Mutations in a nanobody modelled against Immunity protein 53

The starting design is a 120-residue nanobody (VHH) that finds no confidently predicted position on its target, Immunity protein 53 from an unclassified Pelosinus. The target sequence may represent a single domain.

Target: MNVIKLLEEWYISNCEGDWEHDWNVKIQSVDMLGWLISINLVDTRVDGKEFPVYKVERSVDDWVHCKVENSIFNGSGGAGNLEEILIVFITWLVKVDKNFRKKK

Starting design: DVQLVESGGGLVQAGGSLGLSCAASGTISSFNIMGWYRQAPGKQREMVATSSFGGYTWYADSAKGRFTISRDNAKNTVYLQMNSLKPEDTAVYYCNYEKVYDDGSVDDYWGQGTQVTVSS

Structure prediction before any mutation:
């Protein structure tokens, strides 16, 4: 199991409405050897849930900054930090999304 | 399915330190999140610190700079080192284990809680 698989499962579980017609998930590399991730949370089960800002700076090339503003998750990080940004997002989803939290 | 055993609570004076520990046993998942929550009388249970399976940690604002979460994956144990304790840290501290299954479903497991009392 990995964070990509969990992101896919969360995305699928949100497709019961019109969510897929808006912004969804964008993962972009940037010129300065880094990553930007934007995830539109509007009308998802986690829209409006508090996200504790995650900010770490270990070196000029090794950093992550994640926040939620205006119903959009914005994660950024250095070139080696893509997985960390996704782990931060998924960890938050597990904490706040009722469908992720329950097993029947 | 998962059992949690907490230890390390007690009475301490303001400015002091305490370490909490929580050992998980049973059916351990490869993707799990362990953490510490607390509940003071008359308040809702709140997150204090969490540590994901990859070692990523989150802290409540009230804990940053004073508390450190760590884990020993070989023992399935999470620790909370609490320094510079204040009377407002007085609460029952609960260990949490979030078990994530292959289909994306999640079960929560909770310890029985350990009392931390900080006197002025």
């Amino acid at each position: 199991m990995n964070v990509i698989k969990l992101l896919e499962e969360w995305y699928i579980s949100n497709c019961e409405g019109d969510w897929e017609h808006d912004w969804n998930v964008k993962i972009q590399s940037v010129d300065m050897l880094g990553w930007l991730i934007s995830i539109n949370l509007v009308d998802t089960r986690v829209d409006g849930k508090e996200f504790p800002v995650y900010k770490v700076e270990r070196s000029v090339d090794d950093w992550v900054h994640c926040k939620v503003e205006n119903s959009i998750f914005n994660g950024s990080g250095g070139a080696g930090n893509l997985e960390e940004i996704l782990i931060v997002f998924i960890t938050w989803l597990v904490k706040v999304d009722k469908n992720f939290r329950k097993k029947k | 399915d998962v059992q949690l055993v907490e230890s390390g609570g007690g009475l301490v004076q303001a400015g002091g330190s305490l370490g909490l520990s929580c050992a998980a046993s049973g059916t351990i998942s490869s993707f799990n999140i362990m953490g510490w929550y607390r509940q003071a009388p008359g308040k809702q249970r709140e997150m204090v610190a969490t540590s994901s399976f990859g070692g990523y940690t989150w802290y409540a604002d009230s804990a940053k700079g004073r508390f450190t979460i760590s884990r020993d994956n070989a023992k399935n144990t999470v620790y909370l080192q609490m320094n510079s304790l204040k009377p407002e840290d007085t609460a029952v501290y609960y260990c949490n284990y979030e078990k994530v299954y292959d289909d994306g479903s999640v079960d929560d497991y909770w310890g029985q809680g350990t009392q931390v009392t900080v006197s002025s």

All structures and binding effects described here come from computation, not measurement. Residues are numbered sequentially along each chain, without an antibody numbering scheme. Every mutation is in the binder, and each trial modifies the best design so far, initially the starting design.

Trial 1 makes F31Y in CDR1, which lowers predicted affinity. Tyrosine adds a hydroxyl to the ring, but neither version docks reliably, so contacts cannot explain the loss.

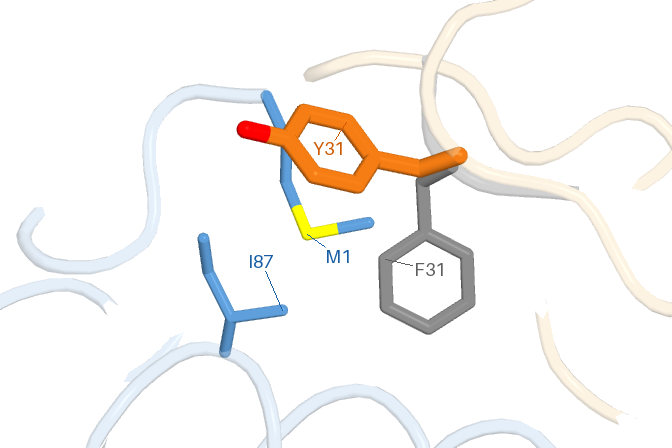
F31Y near target Met1 and Ile87, with the earlier binder laid onto the new pose; in close-ups the old side chain is gray, the new one orange and target residues blue. Only one of the repeated predictions is pictured each time, with dashes for its possible hydrogen bonds; only those that persist from model to model count as bonds in the text.

Trial 2 pairs F31L in CDR1 with Y101F in CDR3, and modelled binding loosens. One mutation removes a ring and the other a hydroxyl. Placement stays uncertain, and their effects cannot be separated.

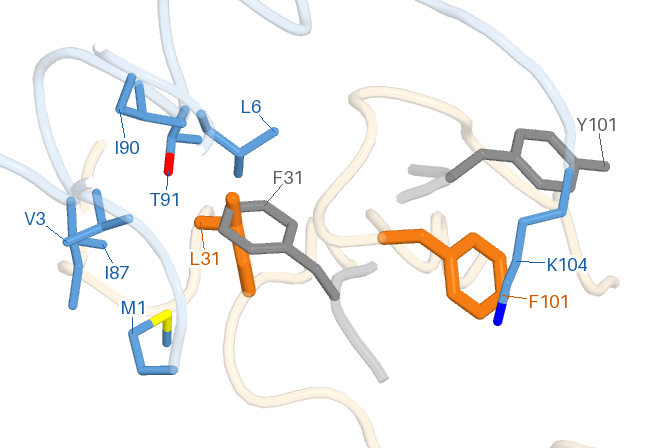
F31L and Y101F with target Met1, Val3, Leu6, Ile87, Ile90, Thr91 and Lys104.

In trial 3, Y56N in CDR2 leaves the predicted hold on the target looser. A short amide replaces the aromatic ring without giving the binder a defined position.

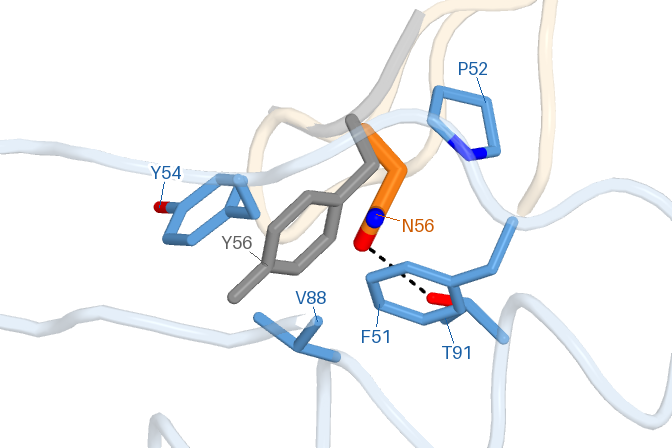
Y56N near target Phe51, Pro52 and Tyr54, with the earlier binder laid onto the new pose.

The V106W variant of trial 4, altered in CDR3, is predicted to associate about as readily as the starting design. It does acquire defined contacts: Trp106 lies against target Lys98, Arg101 and Lys103, hydrogen-bonds to the Arg101 backbone, and pairs its main chain with those of Lys102 and Lys104. Long basic side chains can cradle an indole ring, but no clear gain follows and the mutation is not kept.

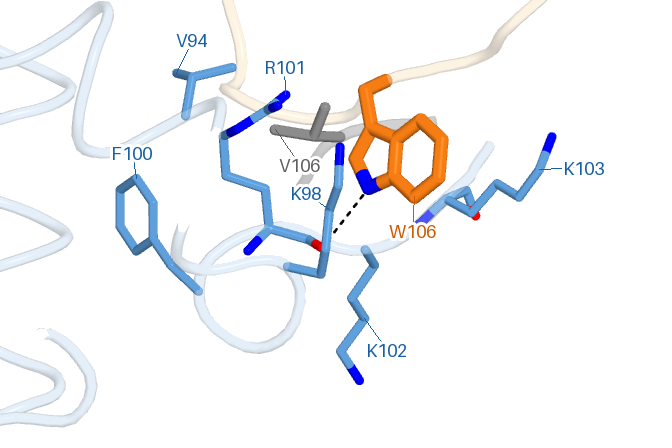
V106W with target Lys98, Arg101, Lys102 and Lys103.

If the binder takes on D108Q in CDR3, as in trial 5, its engagement is expected to be impaired. Losing a negative charge might matter for a target with a basic tail, though there is no reliable pose to confirm this.

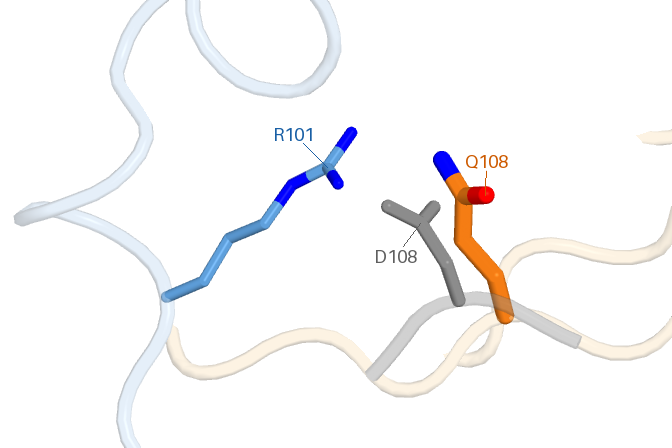
D108Q with target Arg101.

For trial 6, the prediction is that V106E makes binding weaker. Adding an acid to CDR3 does not settle the binder, so extra negative charge alone appears insufficient.

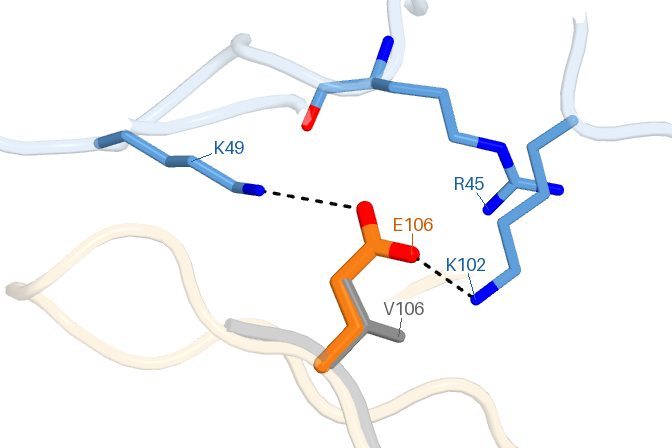
V106E near target Arg45, Lys49 and Lys102, with the earlier binder laid onto the new pose.

Trial 7 introduces S52H in CDR2, which reduces computed affinity. An imidazole ring replaces a small hydroxyl, but the docking is too uncertain to reveal a cause.

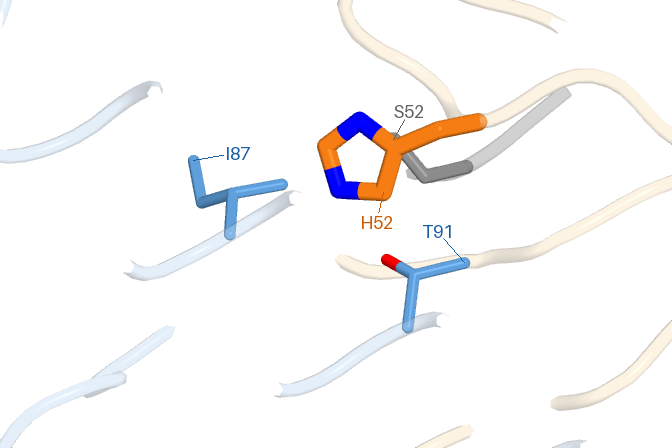
S52H with target Ile87 and Thr91.

Trial 8 combines I33L in CDR1 with S52R in CDR2 and loosens predicted binding. The first shifts a hydrophobic branch and the second adds a long cation. The binder remains unplaced, and neither can be singled out.

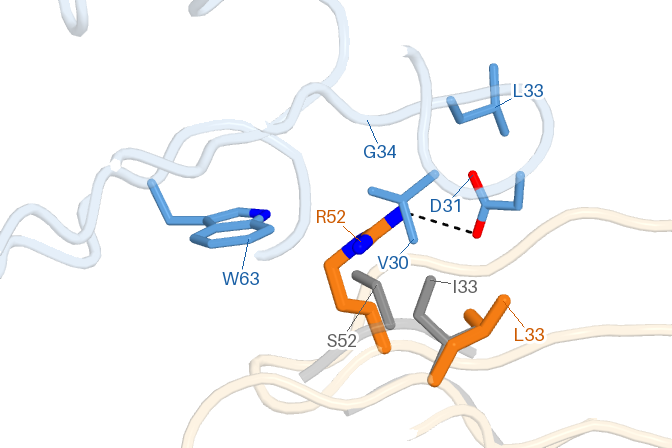
I33L and S52R near target Asp31, Leu33 and Trp63, with the earlier binder laid onto the new pose.

In trial 9, E98Y and D103N together leave the modelled grip weaker. Both remove acids from CDR3, but again there are no dependable contacts to interpret.

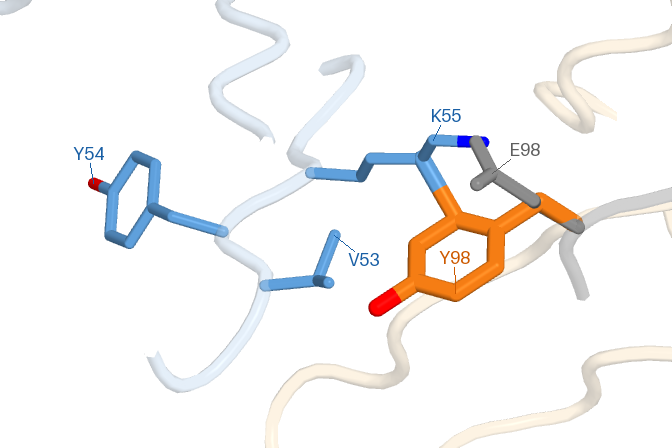
E98Y near target Val53, Tyr54 and Lys55, with the earlier binder laid onto the new pose.

The Y56Q variant of trial 10 is predicted to associate far more readily than the starting design. The binder now has a defined pose, with Gln56 resting on target Pro52 and Tyr54 and hydrogen-bonding to the Pro52 backbone, where a loop leads into a strand. Glutamine plausibly combines the right reach with an amide donor, whereas asparagine may be too short and tyrosine too bulky. This becomes the best design so far.

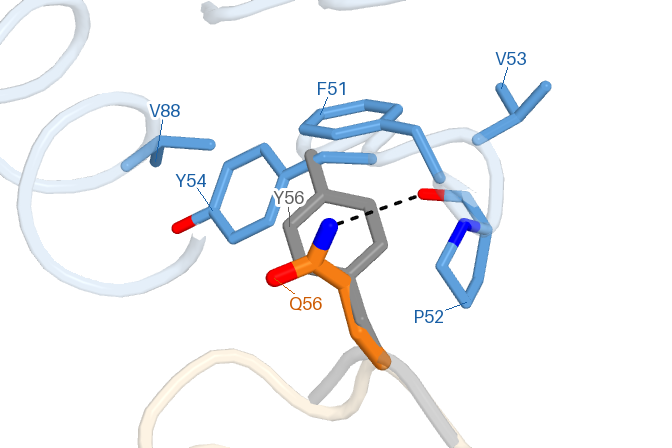
Y56Q near target Phe51, Pro52 and Tyr54, with the earlier binder laid onto the new pose.

With D103Y in CDR3, in trial 11, engagement is expected to be greatly impaired. The backbone of Asp103 hydrogen-bonds to target Lys102, whereas Tyr103 turns to Met1, Leu6 and Glu9, forming a hydrogen bond with the last. Binder Val100 gains contact with target Thr91, and binder Asp108 a salt bridge to Lys103. However, binder Phe31, Trp58 and Tyr101 lose their packing on target Met1, Glu50 and Lys104, respectively. The new contacts seem to cost more than they supply, and Asp103 stays.

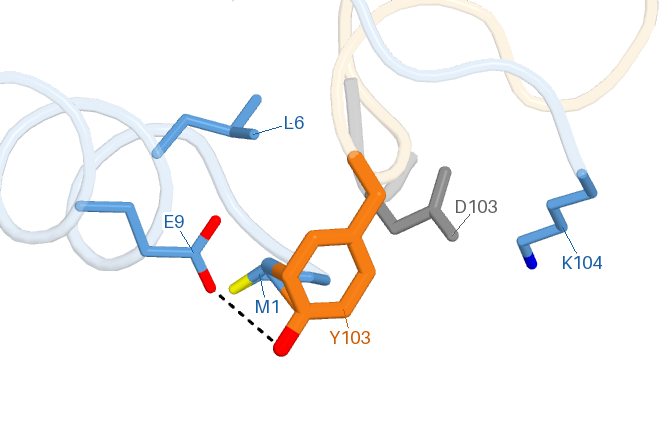
D103Y with target Met1, Leu6, Glu9 and Lys104.

Trial 12 joins F53I in CDR2 to D103T, which is predicted to make binding much weaker. Beforehand, Phe53 lies on Ile87 and Thr91 of a target helix, and Asp103 holds target Lys102 through its backbone. With these two beta-branched replacements the pose is no longer reliable, and either could be responsible.

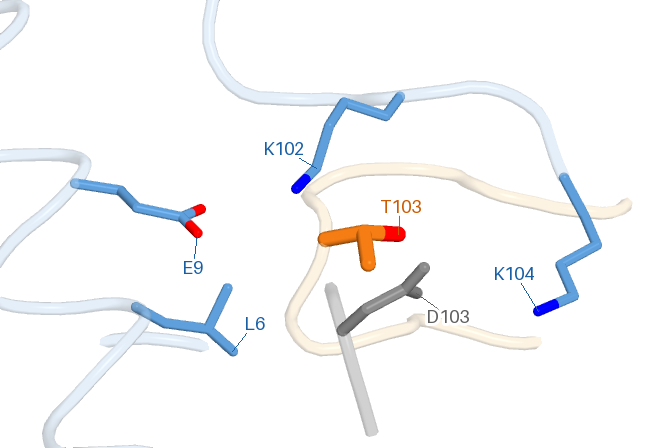
D103T near target Leu6, Glu9, Lys102 and Lys104, with the variant laid onto the earlier design's pose.

Trial 13 makes F53W, which raises predicted affinity. Trp53 keeps the contacts with target Ile87 and Thr91 and also reaches Val88. The larger ring probably covers more of this mostly hydrophobic helix face. The best design so far now carries Y56Q and F53W.

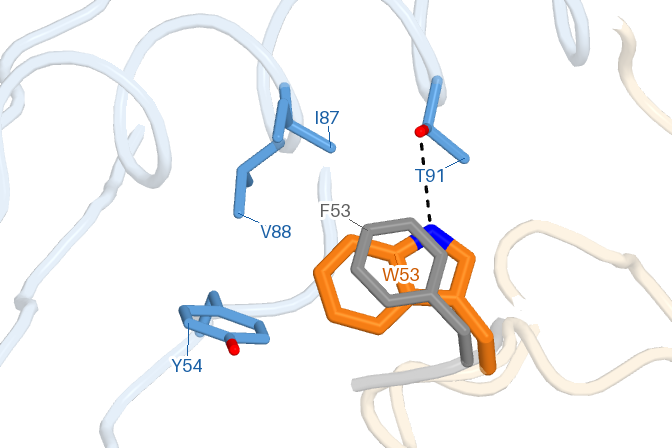
F53W with target Tyr54, Ile87, Val88 and Thr91.

Trial 14 introduces T57W in CDR2 and Y101S in CDR3, and modelled binding loosens sharply. Thr57 only grazes target Glu50 and Pro52, and Trp57 only Pro52, so the added bulk buys little. Tyr101 packs against target Lys104, while Ser101 merely brushes Met1 and Leu6. Binder Ile33 also leaves target Lys95, and binder Trp58 loses its packing and hydrogen bond with Glu50. Either mutation may drive the loss, and neither is kept.

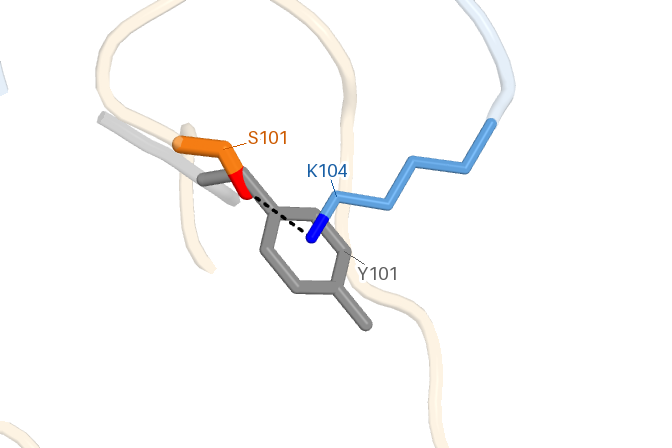
Y101S with target Lys104.

In trial 15, D102I and S105G in CDR3 leave the predicted hold far looser. Asp102 lies against target Met1, hydrogen-bonds to its backbone and pairs main chains with Asn2, while Ser105 contacts target Lys102 and Lys104. The variant has no dependable pose. Isoleucine cannot form a side-chain hydrogen bond and glycine adds flexibility, so both may undermine the grip on the target's two ends.

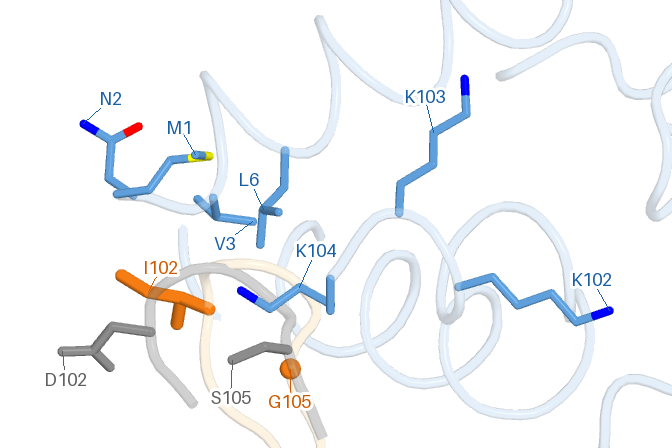
D102I and S105G with target Met1, Asn2, Lys102 and Lys104.

The variant of trial 16, carrying Q56L and the CDR3 mutation G104A, is predicted to associate far less readily than the best design so far. Leu56 touches target Phe51, Pro52, Tyr54, Val88 and Trp92 but cannot make glutamine's hydrogen bond. Gly104 has only glancing contacts, whereas Ala104 packs on target Phe100 and pairs backbones with Lys102. Other contacts appear, including a salt bridge from binder Lys64 to target Glu50, but binder Trp58, Asp102 and Asp103 lose hydrogen bonds to Glu50, Asn2 and Lys102, respectively. Broader packing apparently fails to replace these bonds, although the mutations are not tested separately.

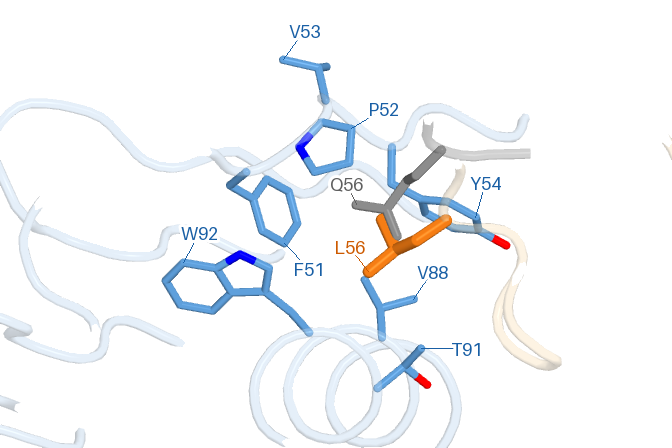
Q56L with target Phe51, Pro52, Tyr54, Val88 and Trp92.

If the binder takes on D102G and D107E in CDR3, as in trial 17, its engagement is expected to suffer greatly. Gly102 loses the aspartate's hydrogen bonds and only skims the target's N-terminus. Glu107 makes no lasting contact, whereas Asp107 rests on target Lys104. Binder Trp58 also releases target Glu50, and binder Val100 leaves Met1. As in trial 15, the loss of Asp102 is a plausible but unisolated cause.

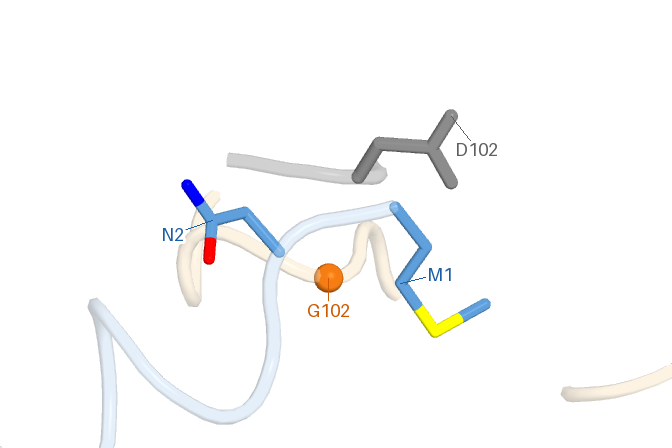
D102G with target Met1 and Asn2.

Trial 18 applies D103Y again, now alongside Trp53, and is predicted to make binding much weaker. The pose shifts, and position 103 trades its backbone bond to target Lys102 for one to Met1. Binder Phe31 gains target Glu84, and binder Asp108 pairs with Lys103. However, binder Trp58 loses Glu50, and binder Glu98 loses its salt bridge to target Arg101. In both backgrounds, tyrosine here seems to disturb contacts well beyond its own.

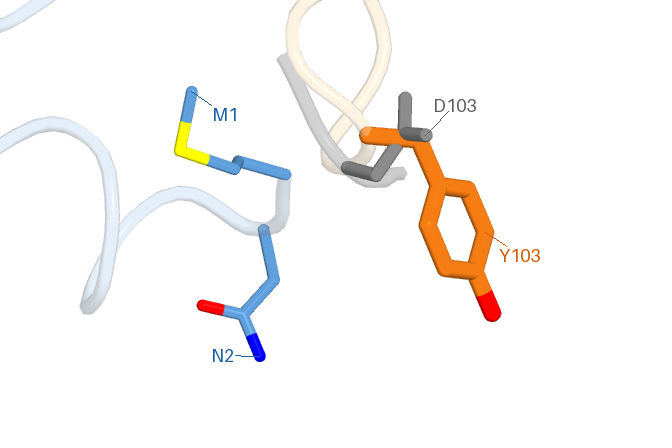
D103Y near target Met1 and Asn2, with the earlier binder laid onto the new pose.

Trial 19 combines F31V in CDR1 with V100I in CDR3, which increases computed affinity. Phe31 packs on target Ile87, and Val31 reaches both Ile87 and Met1. Position 100 moves from target Met1 to Val94 on the helix, and binder Gln56 gains contact with Phe51. The two aliphatic side chains may share this hydrophobic surface more effectively, but neither can be credited alone. Both are kept.

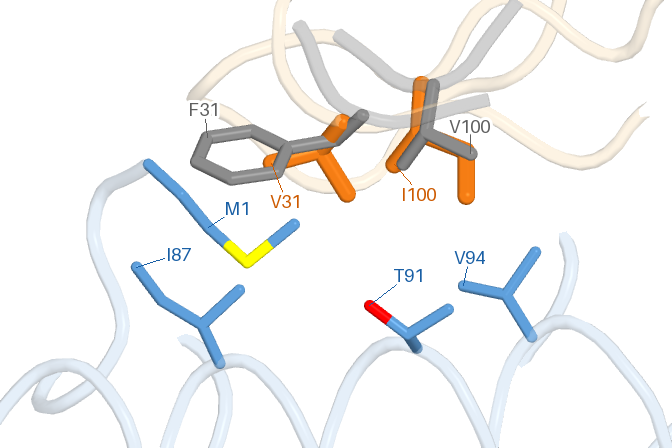
F31V and V100I with target Met1, Ile87, Thr91 and Val94.

The best design overall carries F31V, F53W, Y56Q and V100I. It is predicted to bind far better than the starting design, with a confidently modelled interface.

Final design: DVQLVESGGGLVQAGGSLGLSCAASGTISSVNIMGWYRQAPGKQREMVATSSWGGQTWYADSAKGRFTISRDNAKNTVYLQMNSLKPEDTAVYYCNYEKIYDDGSVDDYWGQGTQVTVSS

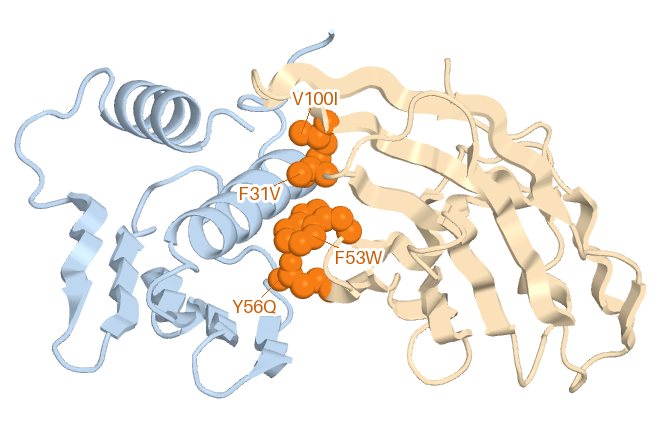
The whole final complex, with the target pale blue, the binder pale orange and side chains that differ from the start shown as orange spheres.

The predictions favor a binder that covers the target's helix with hydrophobic side chains and secures the neighboring loops with polar ones. On the helix, they favor a large aromatic at binder position 53, where tryptophan spans Ile87, Val88 and Thr91 and hydrogen-bonds to Thr91. Aliphatic Val31, Ile33 and Ile100 surround it, and binder Thr50 hydrogen-bonds to target Lys95. At the loop from Glu50 to Pro52, they favor side chains that both pack and bond to the backbone, namely Gln56 and Trp58. Glutamine at 56 gives the largest predicted gain from a single mutation.

In CDR3, the models favor Asp102 against the target's N-terminus and the acids Glu98 and Asp108 paired with target Arg101. Binder Tyr101, Ser105 and Asp107 lie along the lysine-rich tail, which Asp103 and Val106 hold through backbone hydrogen bonds. The predictions argue against tyrosine or asparagine at 56 and tyrosine at 103 and, less certainly because other mutations accompany them, against leucine at 56 or replacing Asp102. Additional packing is generally disfavored when it costs the existing hydrogen bonds to the target's loops and chain ends.